# Shaping a nanobody against a tetratricopeptide repeat protein

The target is a tetratricopeptide repeat-containing protein from Alicyclobacillus macrosporangiidus, or possibly one domain of it. The site lies mostly on helices and includes a short connecting loop.

Target sequence: MAKAYLNKGLSKRANEILDQITAPAGVNDAMELALLYKRAGDMQKAHNVFASNYDVLMNDPNPTRQAWCWMDLANTLIWLRAPDSDIRRAFEKAIELLPSEPRFKDVYARWQGRAQRNNRKT

Starting nanobody: QVQLQESGGGLVQAGGSLKLSCTASGLTLSLIAMGWFRQIARKKREFVASIRTGNGKTNYLDSVKGRFIISRDDAKNTLYLQMNSLKPEDTAVYYCAALSLPGRPDSPEEYSYWGQGTQVTVSS

Backbone model:
Amino acid sequence: MAKAYLNKGLSKRANEILDQITAPAGVNDAMELALLYKRAGDMQKAHNVFASNYDVLMNDPNPTRQAWCWMDLANTLIWLRAPDSDIRRAFEKAIELLPSEPRFKDVYARWQGRAQRNNRKT
Amino acid sequence: QVQLQESGGGLVQAGGSLKLSCTASGLTLSLIAMGWFRQIARKKREFVASIRTGNGKTNYLDSVKGRFIISRDDAKNTLYLQMNSLKPEDTAVYYCAALSLPGRPDSPEEYSYWGQGTQVTVSS
């Protein structure tokens, strides 16, 4: 239902439908719910999925799946303009969980460069 | 900028009560949990209690269960710790903390935001 509205560009209606979803059963359902909120343009509600379901995320036995959740969280935090310390910790958690994934280190390095440039301006 | 400010500490006789408050300001994202920690000089910060912002689930240090009650007023962005039946061993600096990332609510290293602390002294 919500995906059909997002495919039609009806973000407000999709958001309303997503609000009716109860607690997700597992990490994959939580990640999909967070993704659908992002597609609906609501980064705060996407973050709230992780806030409300952190036990599901923390207890997932799959380190690759956890690492990608942490990367998604880092990107969401950037959009929300969270403190640099929170963003850094999320990136570092993803890299710790899956050190073989070069994309994590590349994205982290690009973000670090932007953060350093912003510090010089202030 | 997120700021946490504790209040309500003081000197109280054993068996007495205090209610601590912590007001959060400058929030730009949802918090996962808030908690109280305490520190006696030159020791590590000790977990006291936590409450999840979403479902209200609480956790307590075993030695304070039944005596301390953590609660939160969402409308005021205020965290409380009602401390009853206080003992001299409860004497410490009490810190409010907020968890913004997934993590263990009883581990101080997981918390991103900290208050300045409020002194609680329980005389015998």
């Amino acid at each position: 239902m919500a995906k059909a509205y997002l495919n039609k560009g009806l973000s407000k209606r999709a958001n309303e439908i997503l609000d009716q979803i109860t607690a997700p059963a597992g990490v994959n359902d939580a990640m999909e719910l967070a993704l659908l909120y992002k597609r609906a343009g609501d980064m705060q509600k996407a973050h709230n999925v992780f806030a409300s379901n952190y036990d599901v995320l923390m207890n997932d036995p799959n380190p690759t799946r956890q690492a990608w959740c942490w990367m998604d969280l880092a990107n969401t935090l950037i959009w929300l303009r969270a403190p640099d310390s929170d963003i850094r910790r999320a990136f570092e958690k993803a890299i710790e969980l899956l050190p073989s994934e070069p994309r994590f280190k590349d994205v982290y390095a690009r973000w670090q460069g932007r953060a350093q440039r912003n510090n010089r301006k202030t | 900028q997120v700021q946490l400010q504790e209040s309500g500490g003081g000197l109280v006789q054993a068996g007495g009560s205090l209610k601590l408050s912590c007001t959060a300001s400058g929030l730009t994202l949802s918090l996962i949990a808030m908690g109280w920690f305490r520190q006696i000089a030159r020791k590590k910060r000790e977990f006291v209690a936590s409450i999840r912002t979403g479902n209200g689930k609480t956790n307590y240090l075993d030695s304070v269960k039944g005596r301390f009650i953590i609660s939160r007023d969402d409308a005021k962005n205020t965290l409380y710790l009602q401390m009853n039946s206080l003992k001299p061993e409860d004497t410490a600096v009490y810190y409010c903390a907020a968890l913004s990332l997934p993590g263990r609510p009883d581990s101080p290293e997981e918390y991103s935001y900290w208050g300045q602390g409020t002194q609680v002294t329980v005389s015998s």

The structures and outcomes described here are all computed predictions, not measurements. Each candidate is made from the parent, the best design so far, and compared with it. Residues are numbered sequentially, without an antibody scheme, and belong to the nanobody unless assigned to the target.

## 1. p.Pro102Thr and p.Glu110Thr

In CDR3, Pro102 rests against the target's Met58, Trp70 and Leu73, while the Glu110 backbone hydrogen-bonds to target Arg89. The pair is strongly disfavored by the calculation, and no reliable pose emerges. Polar threonine may suit that hydrophobic patch poorly, but either change could be responsible.

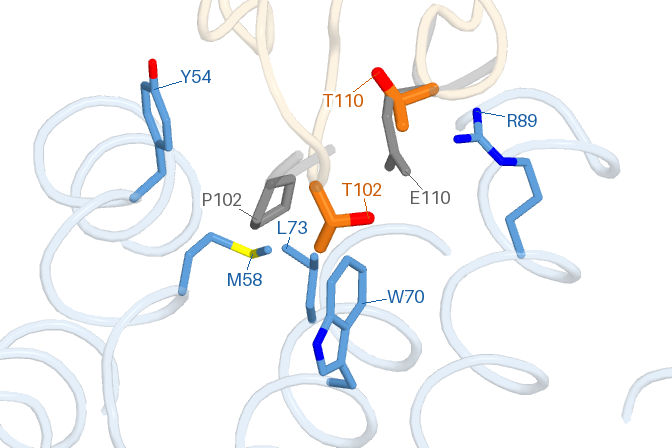
The changes p.Pro102Thr and p.Glu110Thr, overlaid on the parent's pose near target Met58, Trp70, Leu73 and Arg89, with old side chains gray, new ones orange and target residues blue. Here and below, any dashes link polar atoms that lie close in one sampled model; the description keeps to bonds found in a majority of the models.

## 2. p.Ile32Val, p.Arg52Glu and p.Gly103Ile

Ile32 in CDR1 contacts target Ala51 and Tyr54. Arg52 in CDR2 packs and hydrogen-bonds with that tyrosine and forms a salt bridge to target Asp55. Gly103 grazes target Tyr54 and Met58.

The calculation heavily disfavors this candidate and cannot place it with confidence. Glutamate facing an aspartate is one plausible cause.

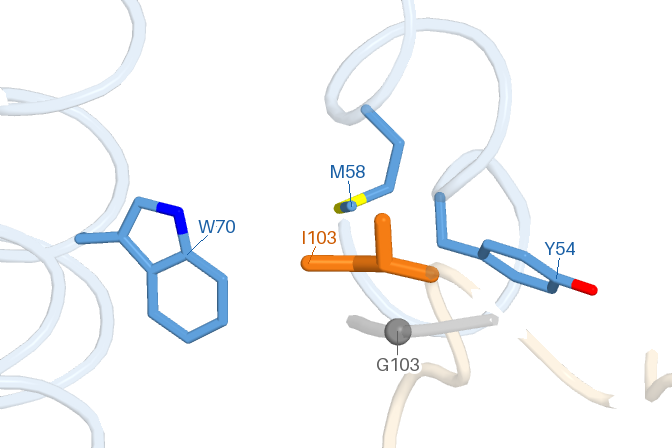
The p.Gly103Ile change, overlaid on the parent's pose beside target Tyr54, Met58 and Trp70.

## 3. p.Ser100Gly

Ser100 in CDR3 hydrogen-bonds to target Asp86. Removing its side chain is strongly favored by the calculation, giving a new parent.

Gly100 hardly reaches the aspartate. In CDR1, Leu29 gains a backbone hydrogen bond to target Gln44, while Ser30 loses its bonds to target Gln44 and Asn48. Extra room or backbone freedom at position 100 may be worth more than serine's hydrogen bond.

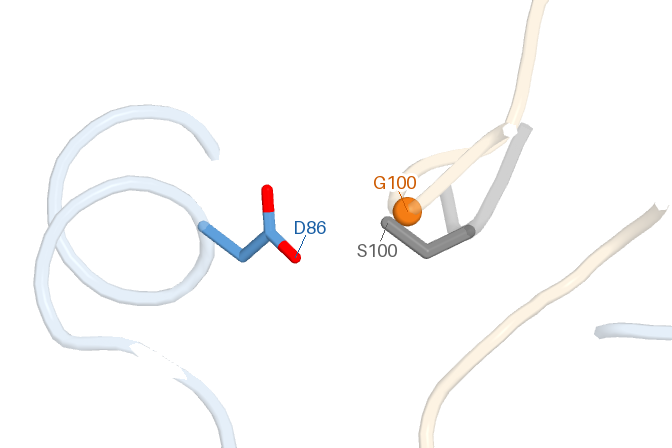
The p.Ser100Gly change beside target Asp86.

## 4. p.Ile32Leu, p.Gly100Thr and p.Gly103Asn

Ile32 lies against target Ala51 and Tyr54. Gly100 skims target Asp86, and Gly103 skims target Tyr54 and Met58. Together the changes are sharply disfavored, leaving no dependable pose. Replacing both glycines could crowd or stiffen CDR3, though the leucine may also contribute.

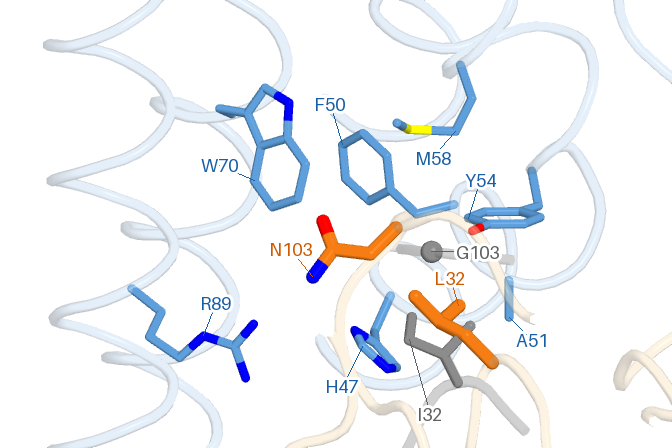
The changes p.Ile32Leu and p.Gly103Asn with target Phe50, Ala51, Tyr54 and Met58.

## 5. p.Leu29Asn, p.Leu101Ile and p.Glu110Gln

Leu29 meets target Gln44 through packing and a backbone hydrogen bond. Leu101 sits against target Trp70, Asp86 and Arg89, and Glu110 now only brushes that arginine. The calculation favors this set, which becomes the parent.

Asn29 keeps the backbone bond, Ile101 keeps the same partners and Gln110 stays peripheral. Ser30 adds packing with target His47. Such similar contacts do not reveal which change helps.

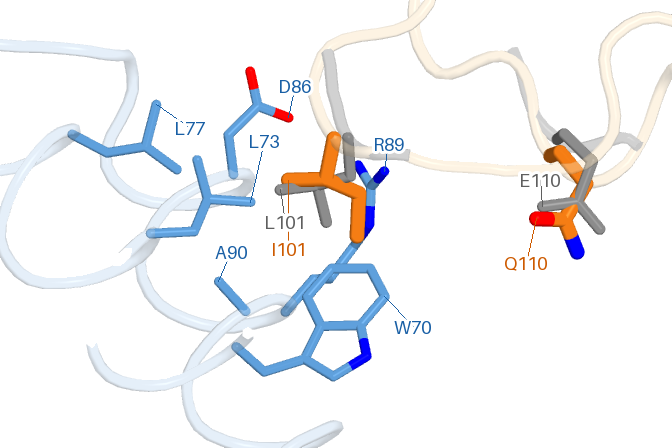
The changes p.Leu101Ile and p.Glu110Gln near target Trp70, Asp86 and Arg89.

## 6. p.Pro102Met and p.Pro108Glu

Pro102 now touches target Tyr54, Leu57, Trp70 and Leu73, whereas Pro108 has no lasting partner on the target. This candidate is favored by the calculation, and both changes carry forward.

Met102 retains those contacts and adds target Met58, while Glu108 stays off the interface. Ile32 gains target Phe50, and Ala33 gains target Tyr54. A long, flexible side chain may fill the hydrophobic patch better, although this pair cannot establish that.

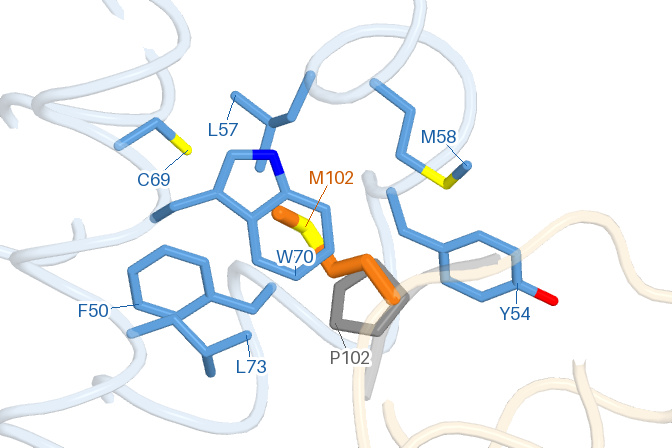
The p.Pro102Met change among target Tyr54, Leu57, Met58, Trp70 and Leu73.

## 7. p.Ser30His, p.Arg52Leu and p.Asn55Tyr

Ser30 makes a backbone hydrogen bond with target His47 and touches target Ala82. Arg52 and Asn55 both bond to target Ser52, and the arginine also engages target Tyr54 and Asp55.

The trio is strongly disfavored, with no trustworthy pose. Leucine cannot form the salt bridge, and the new rings may be too bulky, but these effects cannot be separated.

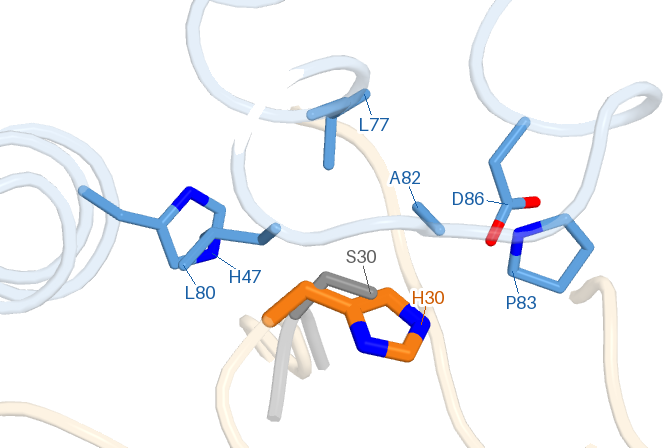
The p.Ser30His change near target His47 and Ala82.

## 8. p.Tyr113His

Tyr113, at the end of CDR3, leans on target Asp86 and hydrogen-bonds to it. The calculation disfavors histidine here. His113 still bonds to the aspartate but packs against target Pro83 instead, and Ala33 loses target Tyr54. The shorter side chain may keep the bond at some cost to the overall fit.

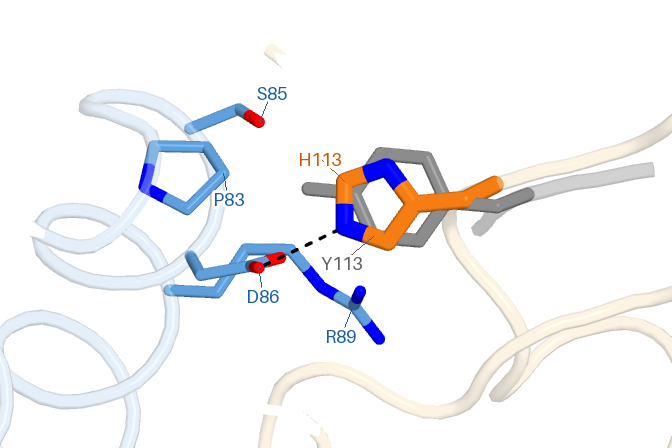
The p.Tyr113His change with target Pro83, Asp86 and Arg89.

## 9. p.Leu27Tyr, p.Ile32Leu and p.Thr53Val

Leu27 rests on target Pro83, and Ile32 on target His47, Phe50, Ala51 and Tyr54. Thr53 just reaches target Ala51. The result is disfavored by a wide margin.

Tyr27 contacts target Arg81 instead, Leu32 keeps the same partners and Val53 makes no stable contact. Gly54 and Asn55 lose their backbone bonds to target Ser52, suggesting that CDR2 sits less well.

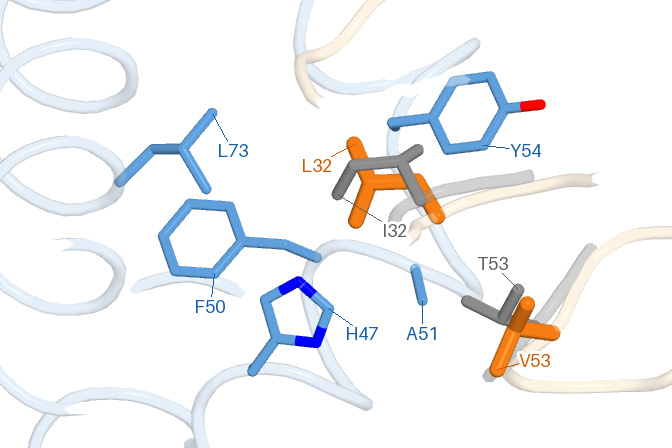
The changes p.Ile32Leu and p.Thr53Val near target His47, Phe50, Ala51 and Tyr54.

## 10. p.Met34Leu, p.Gly100Ala and p.Met102Pro

Met34 has no regular target contact, Gly100 skims target Leu77, Asp86 and Arg89, and Met102 occupies the hydrophobic patch. The calculation strongly disfavors the combination.

Leu34 stays off the interface, Ala100 meets target Asp86 and Pro102 misses target Leu57. Ile32 loses target His47 and Phe50, so the CDR3 changes may be unsettling CDR1.

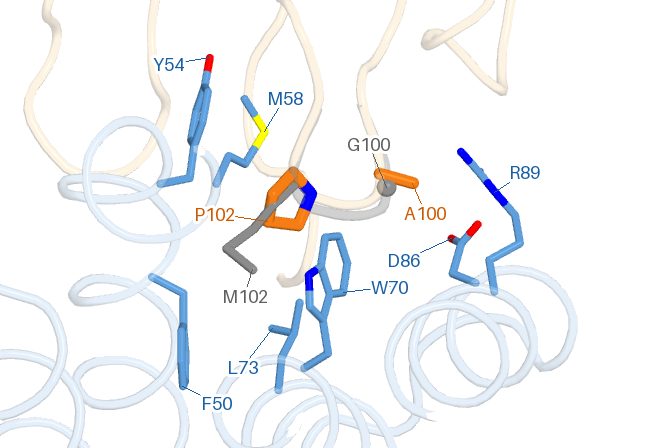
The changes p.Met102Pro and p.Gly100Ala near target Tyr54, Met58, Trp70, Leu73 and Asp86.

## 11. p.Gly54Ala

Gly54 in CDR2 makes a backbone hydrogen bond to target Ser52. Adding a methyl group is heavily disfavored. Ala54 packs against target Asn48, Ala51 and Ser52, but the bond disappears and Ile32 loses target His47 and Phe50. The methyl probably keeps the loop from approaching the helix as glycine allows.

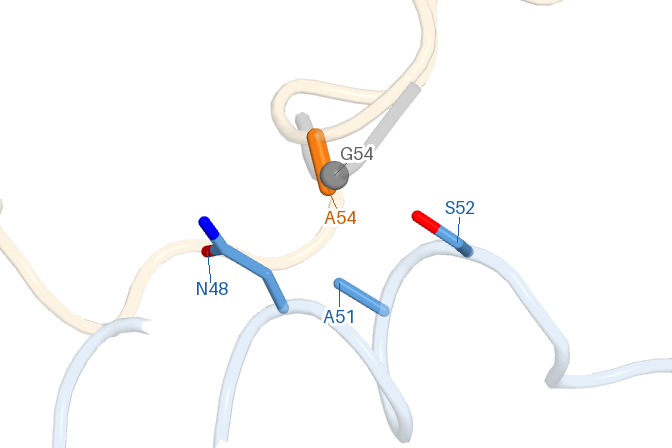
The p.Gly54Ala change against target Asn48, Ala51 and Ser52.

## 12. p.Ile32Pro

Ile32 spans target His47, Phe50, Ala51 and Tyr54. Proline is strongly disfavored by the calculation. The pose moves, and of those partners Pro32 retains only Ala51. Its compact ring likely lacks isoleucine's reach and may also distort CDR1.

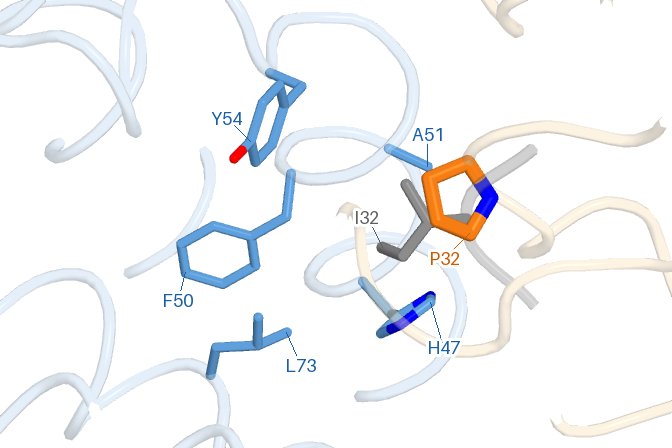
The p.Ile32Pro change with target His47, Phe50, Ala51 and Tyr54.

## 13. p.Arg52Lys, p.Ile101Leu and p.Tyr113His

Arg52 engages target Ser52, Tyr54 and Asp55. Ile101 contacts target Trp70, Asp86 and Arg89, and Tyr113 bonds to that same Asp86. The calculation disfavors this set by a large margin.

Leu101 and His113 keep those partners, but Lys52 holds none steadily. Positive charge alone may not replace arginine's flat, hydrogen-bonding tip, although histidine already carries a cost by itself.

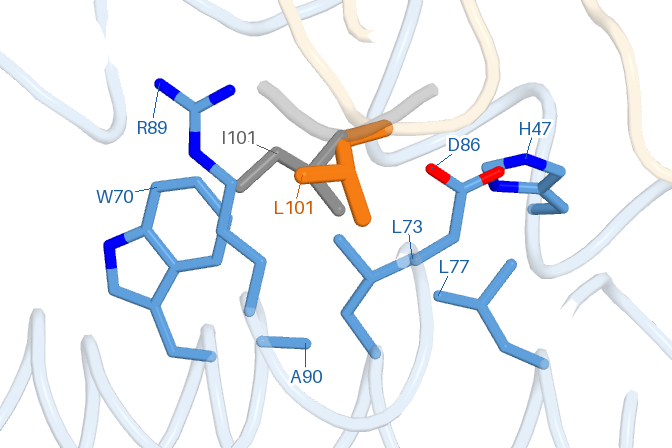
The p.Ile101Leu change near target Trp70, Asp86 and Arg89.

## 14. p.Gly103Arg

Gly103 lies at the fringe of target Tyr54 and Met58. Arginine is sharply disfavored and yields no convincing pose. Isoleucine and asparagine here also appear in candidates without one, so CDR3 may need glycine's small size or flexibility.

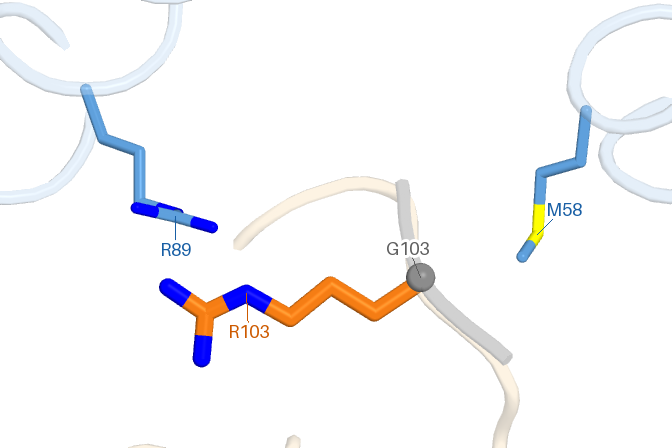
The p.Gly103Arg change with target Met58 and Arg89.

## 15. p.Tyr113Phe

This change removes the hydroxyl from Tyr113, which packs and hydrogen-bonds with target Asp86. The calculation strongly disfavors it, and the placement becomes uncertain. Histidine keeps the bond and costs less, suggesting that a donor for the aspartate matters more than ring size.

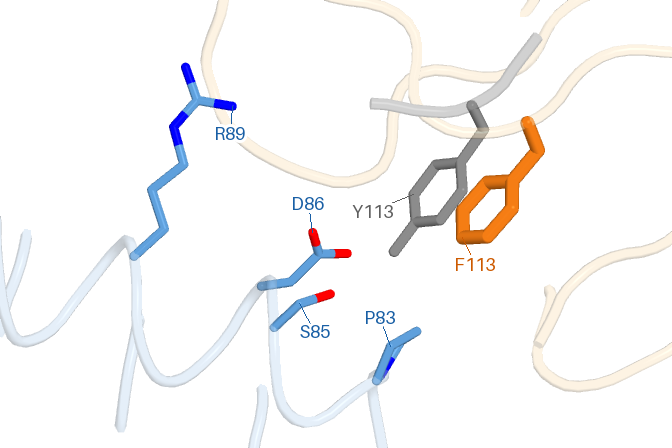
The p.Tyr113Phe change near target Pro83, Asp86 and Arg89.

## 16. p.Asn55Tyr

Asn55 touches target Ser52 and makes a backbone hydrogen bond with it. Tyrosine alone is heavily disfavored. Tyr55 preserves both interactions, yet Ile32 loses target Phe50 and Tyr54, and Ala33 also loses that tyrosine. The larger ring may disturb how CDR1 sits, though its own contacts do not show how.

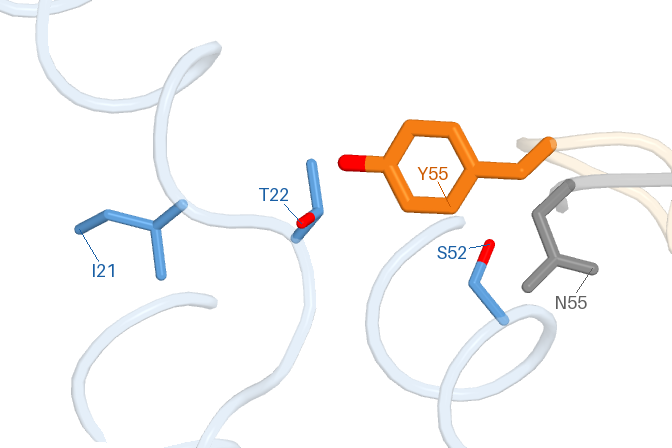
The p.Asn55Tyr change with target Ile21, Thr22 and Ser52.

## 17. p.Met102Pro

Met102 contacts target Tyr54, Leu57, Met58, Trp70 and Leu73. Restoring proline, with Glu108 still present, is disfavored by the calculation. Pro102 misses target Leu57, and the CDR1 contacts gained in candidate 6 disappear. This supports a contribution from methionine itself, probably through fuller packing.

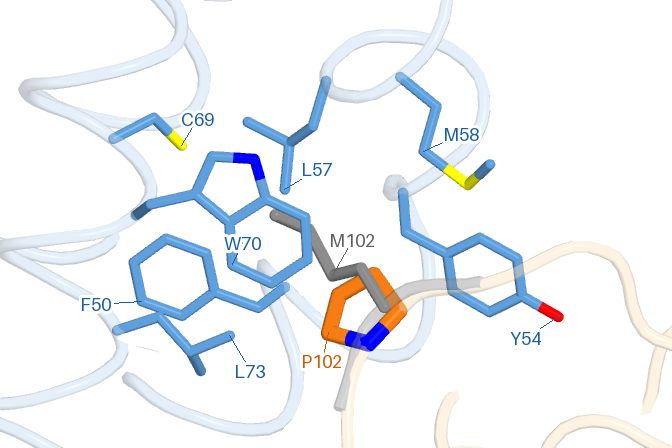
The p.Met102Pro change among target Tyr54, Leu57, Met58, Trp70 and Leu73.

## 18. p.Gly100Ala

Gly100 only grazes target Leu77, Asp86 and Arg89. The calculation strongly disfavors alanine. Ala100 presses against target Asp86, while Ile32 loses target His47. Together with the serine and threonine results, this suggests that even a small side chain crowds or constrains the loop.

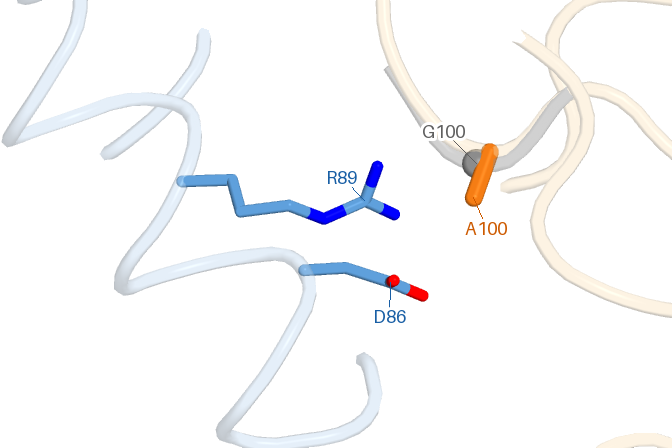
The p.Gly100Ala change beside target Asp86 and Arg89.

## What this target wants from a binder

The best design is candidate 6, carrying p.Leu29Asn, p.Ser100Gly, p.Leu101Ile, p.Pro102Met, p.Pro108Glu and p.Glu110Gln. The calculation strongly favors it over the start and predicts its interface with confidence.

Final nanobody: QVQLQESGGGLVQAGGSLKLSCTASGLTNSLIAMGWFRQIARKKREFVASIRTGNGKTNYLDSVKGRFIISRDDAKNTLYLQMNSLKPEDTAVYYCAALGIMGRPDSEEQYSYWGQGTQVTVSS

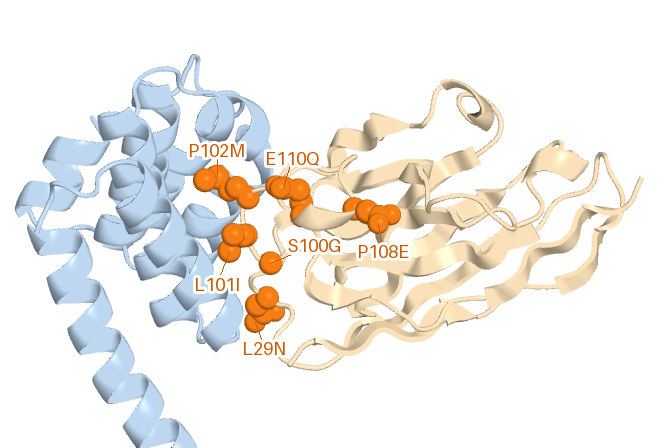
The whole final complex, with the target pale blue, the binder pale orange and side chains that differ from the start as orange spheres.

The predictions favor hydrophobic side chains at the center of the interface. Met102 reaches across the target's Tyr54, Leu57, Met58, Trp70 and Leu73, Ile101 rests against target Trp70, and Ile32 covers the helix from target His47 to Tyr54.

Around that center they favor hydrogen-bond donors facing the target's aspartates: Tyr113 for Asp86 and, on evidence from combined changes only, Arg52 for Asp55. They also favor glycine at binder positions 54, 100 and 103, where close approach or backbone freedom seems to matter.

The changes to avoid, by these predictions, are side chains on those glycines, proline at 32 or 102, tyrosine at 55 and loss of the hydroxyl at 113. A new local contact is not necessarily a gain, especially when Ile32 loses some of its packing in exchange.